Minibinder substitutions against a Nostoc TPR protein

The target is the TPR end-of-group domain-containing protein from Nostoc.

Target sequence: LYAASEYEEAIASYDQALKFKPDYHEAWNNRGNALRKLGRFEEAIASYDQALEIKPDYPSAFYNKACYYALQGNIEKALENLQQAINLNLNKYREMAKTDLDFDGIRENKRFQALIQ

Starting minibinder sequence: MSLEERAFKLFEELLKIASDNLSEEARKKILEKLKKRKDVEVEEEEKPLSPKERFGRVNVVYLGKEGIKVLLEDDKKGKLKIIRVKLKEEKQ

Predicted structure:
Amino acid sequence: LYAASEYEEAIASYDQALKFKPDYHEAWNNRGNALRKLGRFEEAIASYDQALEIKPDYPSAFYNKACYYALQGNIEKALENLQQAINLNLNKYREMAKTDLDFDGIRENKRFQALIQ
Amino acid sequence: MSLEERAFKLFEELLKIASDNLSEEARKKILEKLKKRKDVEVEEEEKPLSPKERFGRVNVVYLGKEGIKVLLEDDKKGKLKIIRVKLKEEKQ
């Protein structure tokens, strides 16, 4: 009962959906989520960026990139992307970031604390 | 509307719910939406959530040959909850 096979199946399904509807930015974003869970990080970032190329004001993709960079210890890129998500939907992403464990490694950073107030 | 078109529309609806909500709220909203429909079969499954991922926990919804699958990770309980949704054929 191995969760990785579910994410691999999901990626195949997104690739099929994207053949049918290539401008489906939510599918690109969700594809990035599945890739990230499998540790395929360059592909995950590329999928999030494709979502942003289709819809530049898509906060979920910015938020997911912020989570990735925070986990990588890249504080500057994490904060840059989190700021973008918050600018596009203040209440939702600020509240999510307050408790999202992905940000625990940068939680003491003063810029991070200012973004989530 | 064809079975494929109905499945894709439902997939889009569930993907939006899963994208907009944390796992438990997404599960609640998805199950409430599905409960109101008479043209779907719904099955829930639970698997052990393997290792703690430092790359976040997100909800995933995808449309496969056997229908729609919703993957919801419960970080606090270490479980992956799967909701399987299959549309029934309808005569028009």

All structures and outcomes here are computed predictions, and none has been checked by experiment.

The first mutant is Glu53→Arg, at a binder loop residue that only grazes target Lys37. It is predicted to be an affinity-neutral change, so the starting design is kept. Arg53 finds no lasting partner, which suggests that the charge here matters little.

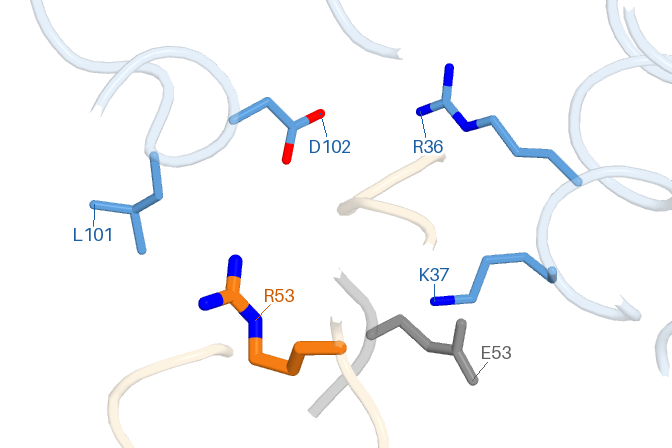
Glu53→Arg, with the old side chain in gray, the new one in orange, and target Arg36, Lys37, Leu101 and Asp102 in blue. Here and below, any dashes link polar atoms that lie close in one sampled model; only those that persist from model to model count as bonds in the text.

Leu15→Phe alters a residue in the binder's first helix that rests against target Glu26 and Asn30. Predicted binding is diminished, and leucine stays. Phenylalanine meets the same two residues, so the contacts alone do not explain the loss; the rigid ring may fit the space less well.

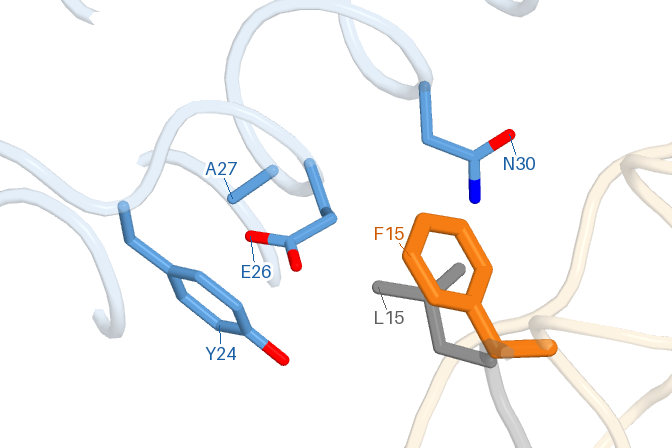
Leu15→Phe beside target Tyr24, Glu26, Ala27 and Asn30.

Glu12→Lys + Leu15→Pro changes the same leucine and a nearby binder glutamate that forms a salt bridge with target Lys21. The pair renders the modelled binder far less sticky and is dropped. No reliable bound arrangement emerges. Proline probably disrupts the helix, and lysine could repel target Lys21, but their effects cannot be separated.

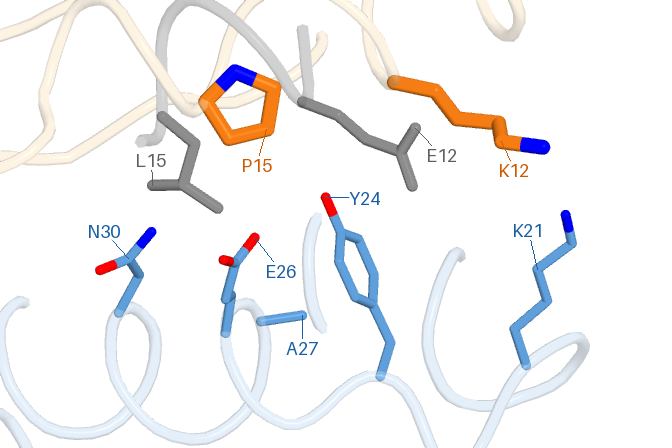
Glu12→Lys + Leu15→Pro with target Lys21, Tyr24, Glu26 and Asn30.

Arg84→Lys lies in the binder's fourth strand, where arginine brushes target Glu6. Computed binding is essentially unaffected, and arginine is retained. Lysine has no stable contact, so the original one probably contributes little.

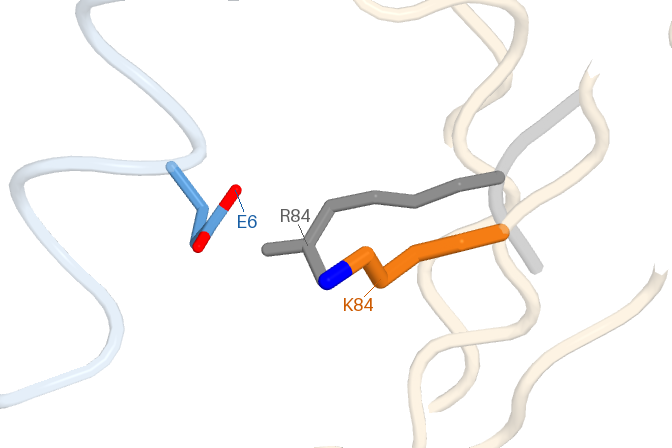
Arg84→Lys near target Glu6.

Phe11→Ile + Val60→Tyr replaces a binder helix residue lying against target Tyr24 and a second-strand residue lying against target Tyr7 and Tyr14. This form is predicted to perform worse than the best design so far and is set aside. Ile11 hardly reaches target Tyr24, while Tyr60 keeps target Tyr7 but trades Tyr14 for Asn33 and Ala34. Poorer packing against the target's aromatic rings, at either position, could be responsible.

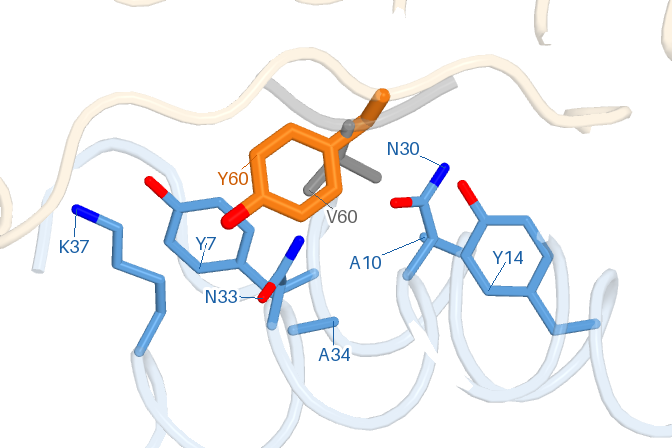
Val60→Tyr among target Tyr7, Tyr14, Asn33 and Ala34.

Lys52→Pro affects a binder loop residue with no persistent target contact. Predicted affinity improves, and this becomes the best design so far. Pro52 only skims target Lys37, but binder Phe11 gains packing with target Tyr14, and binder Ser50 with target Leu1. Binder Asp20 exchanges its salt bridge to target Lys92 for a hydrogen bond to target Ser60. Proline restricts the backbone, so it may help by holding the loop in a useful shape.

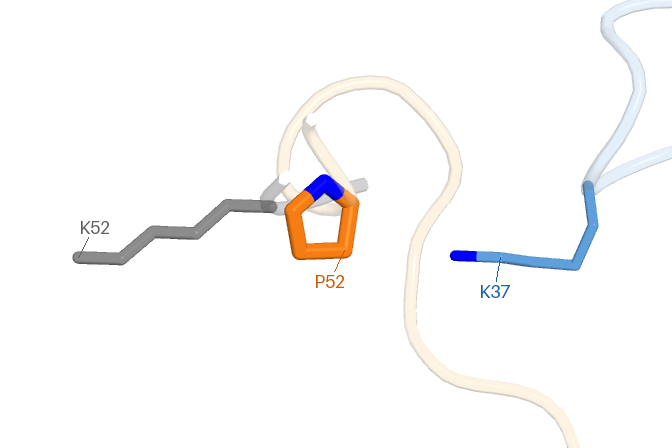
Lys52→Pro near target Lys37.

Val60→Asn changes a binder strand residue that now nestles among target Tyr7, Tyr14, Asn33 and Ala34. The substitution is modelled as affinity-reducing and is not kept. Asparagine still touches target Tyr7 and Ala34 and hydrogen-bonds to Tyr14, but the neighbouring binder backbone loses hydrogen bonds to target Asn30 and Asn33. Compact, β-branched valine favors strands and probably supports this stretch better.

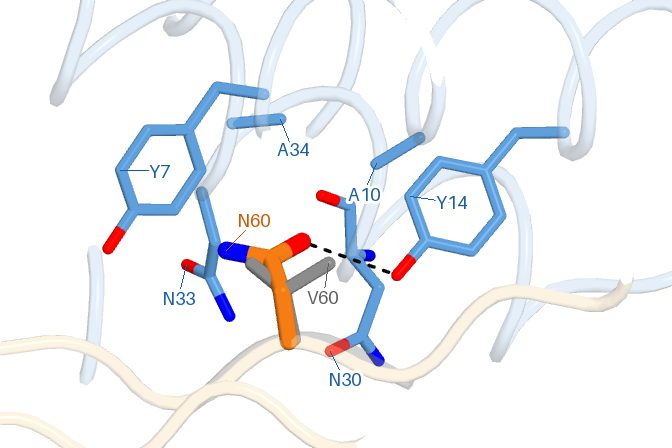
Val60→Asn with target Tyr7, Tyr14, Asn30, Asn33 and Ala34.

Leu15→Ala shortens the binder side chain that now sits against target Tyr24, Glu26 and Asn30. Expected binding is diminished, so leucine remains. Alanine retains only a faint contact with target Asn30. Since phenylalanine also fares worse, the site appears to suit leucine's size and shape.

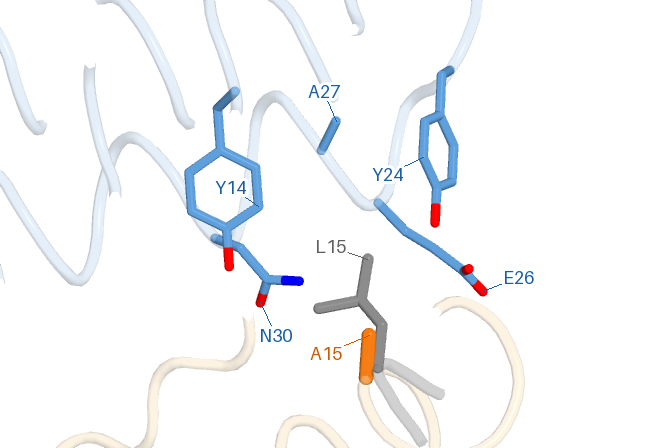
Leu15→Ala with target Tyr14, Tyr24, Glu26 and Asn30.

Leu22→Asn replaces a binder loop residue in contact with target Met96 and Asp100. It makes the binder stickier in the prediction and is carried forward with Pro52. Asn22 keeps only target Met96, and the binder shifts on the target. Binder Phe8 and Phe11 leave target Tyr24 for Ala17, while binder Leu15 picks up target Tyr14. The benefit may come from this reseating more than from asparagine's own contact.

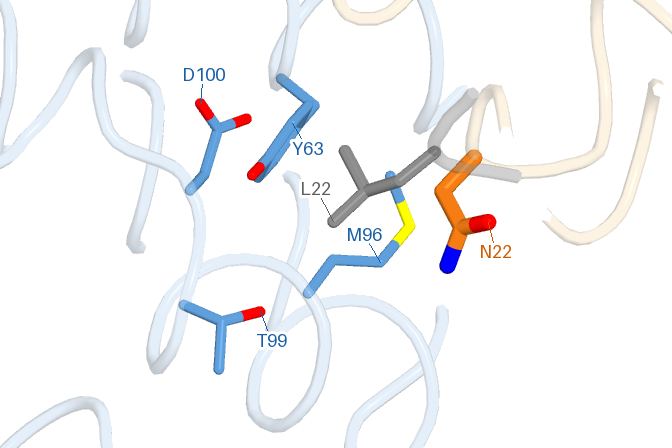
Leu22→Asn with target Tyr63, Met96, Thr99 and Asp100.

Asp20→Ser falls in the binder's first helix, at a residue sharing a backbone hydrogen bond with target Lys92. Predicted binding is about the same, and aspartate stays. Serine keeps that bond, which plausibly needs no particular side chain.

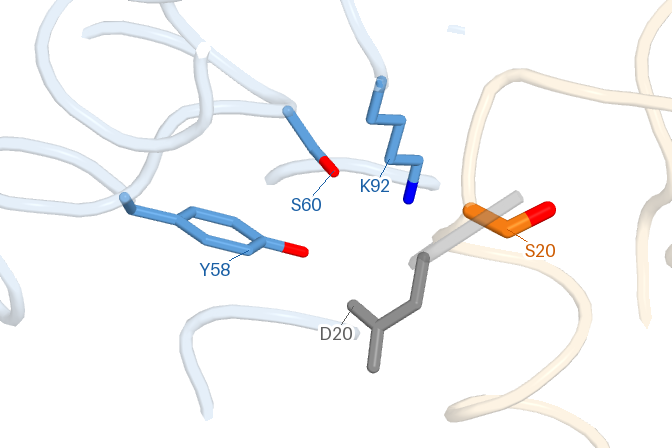
Asp20→Ser with target Tyr58, Ser60 and Lys92.

Asn21→Glu + Phe55→Gln alters two binder loops, where asparagine lightly touches target Lys92 and phenylalanine leans on target Lys37. This form is computed to outperform the best design so far and takes its place. Glu21 makes a salt bridge with target Lys92. Gln55 lies against target Asp100, hydrogen-bonds to the backbone of target Leu101 and shares a backbone hydrogen bond with target Asp102. An amide seems well suited to that polar stretch, though this mutant alone cannot divide the credit.

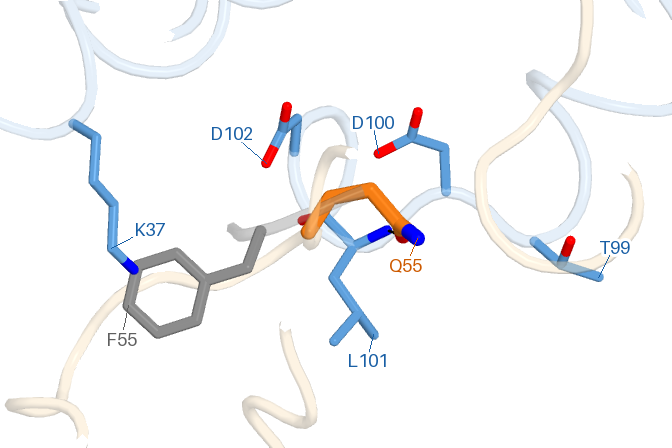
Phe55→Gln with target Lys37, Asp100, Leu101 and Asp102.

Ser19→Thr + Glu21→Tyr replaces that salt-bridging glutamate and a binder helix serine that touches target Glu26 and hydrogen-bonds to target Asn29, Asn30, Tyr58 and Ser60. Predicted affinity is compromised, and the pair is discarded. Thr19 loses the hydrogen bonds to target Asn29 and Tyr58, and Tyr21 scarcely meets target Lys92. Added bulk at either position may matter, but neither substitution is isolated.

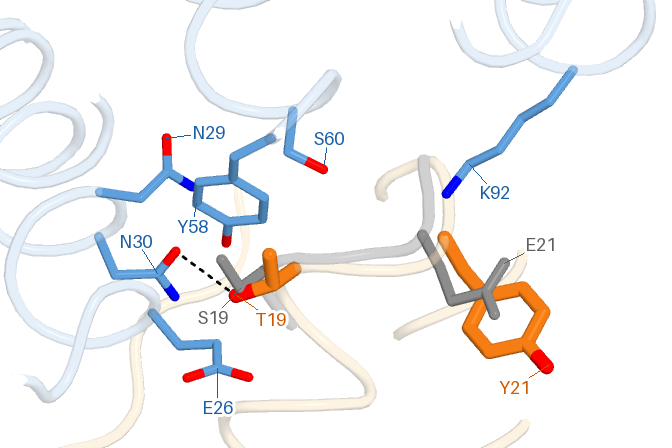
Ser19→Thr + Glu21→Tyr with target Asn29, Asn30, Tyr58 and Lys92.

Glu21→Asn restores the binder's original residue in place of the glutamate paired with target Lys92. The change is affinity-neutral in the model, so Glu21 is retained. Asparagine makes only glancing contact with that lysine. The salt bridge thus looks dispensable, which points to Gln55 as the main source of the earlier gain.

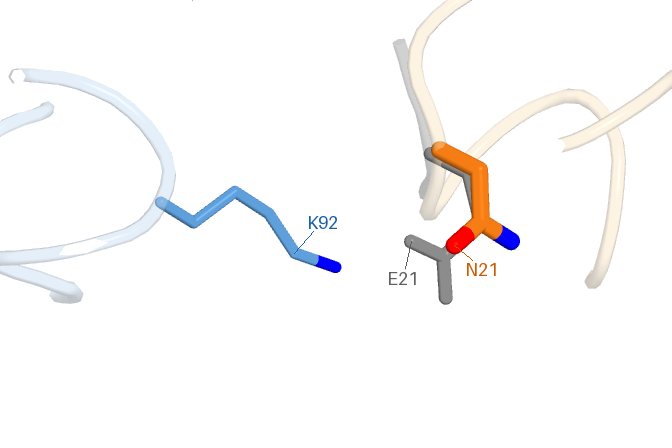
Glu21→Asn near target Lys92.

Arg54→Trp + Leu80→Tyr changes a binder loop residue resting on target Leu101 and a fourth-strand residue resting on target Glu6 and Tyr7. Modelled binding is diminished, and neither is adopted. Trp54 turns to target Lys37, Phe41 and Leu71, while Tyr80 touches target Ala3 and Glu6. Binder Leu49 loses its packing with target Lys37, and binder Glu73 with target Tyr7, so either large ring may be displacing useful neighbours.

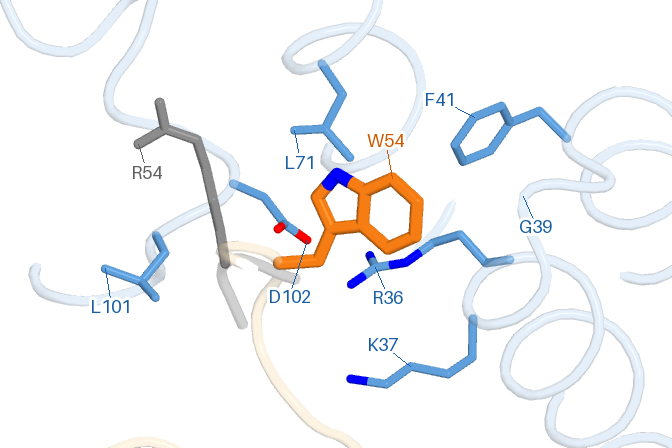
Arg54→Trp with target Lys37, Phe41, Leu71 and Leu101.

Asn59→Phe replaces a residue in the binder's second strand that hydrogen-bonds to target Tyr14. It leaves the binder far less sticky in the prediction and is rejected. Phenylalanine cannot form that bond and makes only marginal contact with target Asn30 and Asn33. Binder Ser19 also loses hydrogen bonds, suggesting that the ring unsettles the interface beyond its own site.

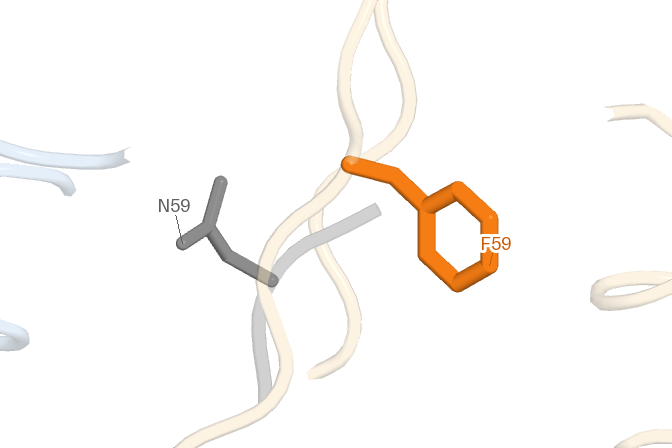
Asn59→Phe, with the old binder overlaid on the new pose and no target residue near enough to draw.

Ser19→Gly removes the binder hydroxyl that bonds to target Asn29, Asn30 and Tyr58. Computed binding is largely unaffected, and serine stays. Glycine has little contact with the target, but binder Leu15 gains a backbone hydrogen bond to target Asn30, binder Asp20 a salt bridge to target Lys92, and binder Glu21 a hydrogen bond to target Ser60. These may make up for the missing hydroxyl.

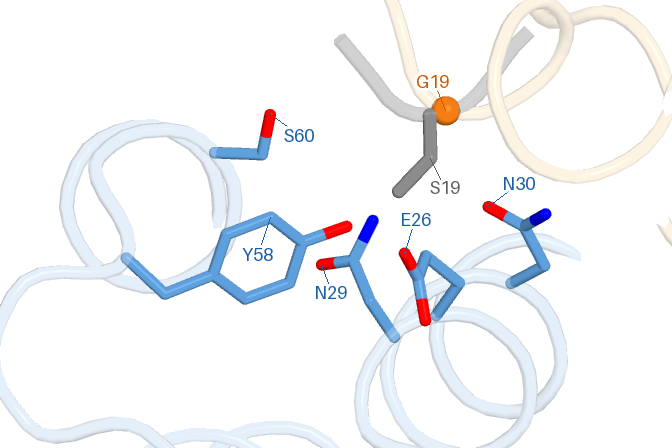
Ser19→Gly with target Glu26, Asn29, Asn30, Tyr58 and Ser60.

Phe11→Met exchanges the binder ring that lies against target Tyr14 and Ala17. This form is predicted to do worse than the best design so far, and phenylalanine is kept. Methionine merely brushes target Ser13, Ala17 and Tyr24, probably because a flexible chain cannot match the ring's broad packing surface.

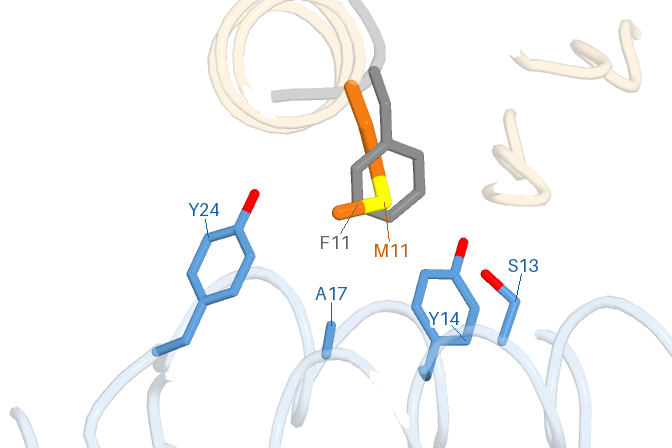
Phe11→Met with target Ser13, Tyr14, Ala17 and Tyr24.

The best design overall carries Asn21→Glu + Leu22→Asn + Lys52→Pro + Phe55→Gln. It is predicted to bind far better than the starting design, and its interface is modelled with confidence.

Final sequence: MSLEERAFKLFEELLKIASDENSEEARKKILEKLKKRKDVEVEEEEKPLSPPERQGRVNVVYLGKEGIKVLLEDDKKGKLKIIRVKLKEEKQ

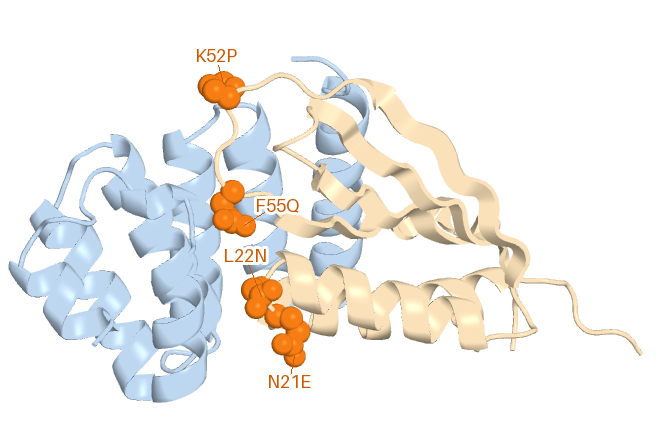
The final complex, with the target in pale blue, the binder in pale orange and the side chains that differ from the start as orange spheres.

The predictions favor a binder that covers the area around target Tyr14 with well-fitted side chains: an aromatic ring at binder position 11, leucine at 15 and a small hydrogen-bonding residue at 59, with valine supporting the strand at 60. Complementary charges surround these in the model, with binder Lys47 and Lys69 at target Glu6, binder Glu12 at target Lys21 and binder Glu73 at target Lys37, although none of these is tested alone.

The predicted gains come from the binder's loops, with proline at 52, asparagine at 22 and, most likely, glutamine at 55 reaching target Asp100 to Asp102. Binder positions 19, 20, 21, 53 and 84 tolerate the single substitutions tried. The predictions argue against enlarging or shrinking binder Leu15, removing the ring at 11, and placing a bulky hydrophobe at 59 or asparagine at 60. Proline within the first helix and large rings at 21, 54, 60 or 80 also look unfavorable, though that evidence comes only from double mutants.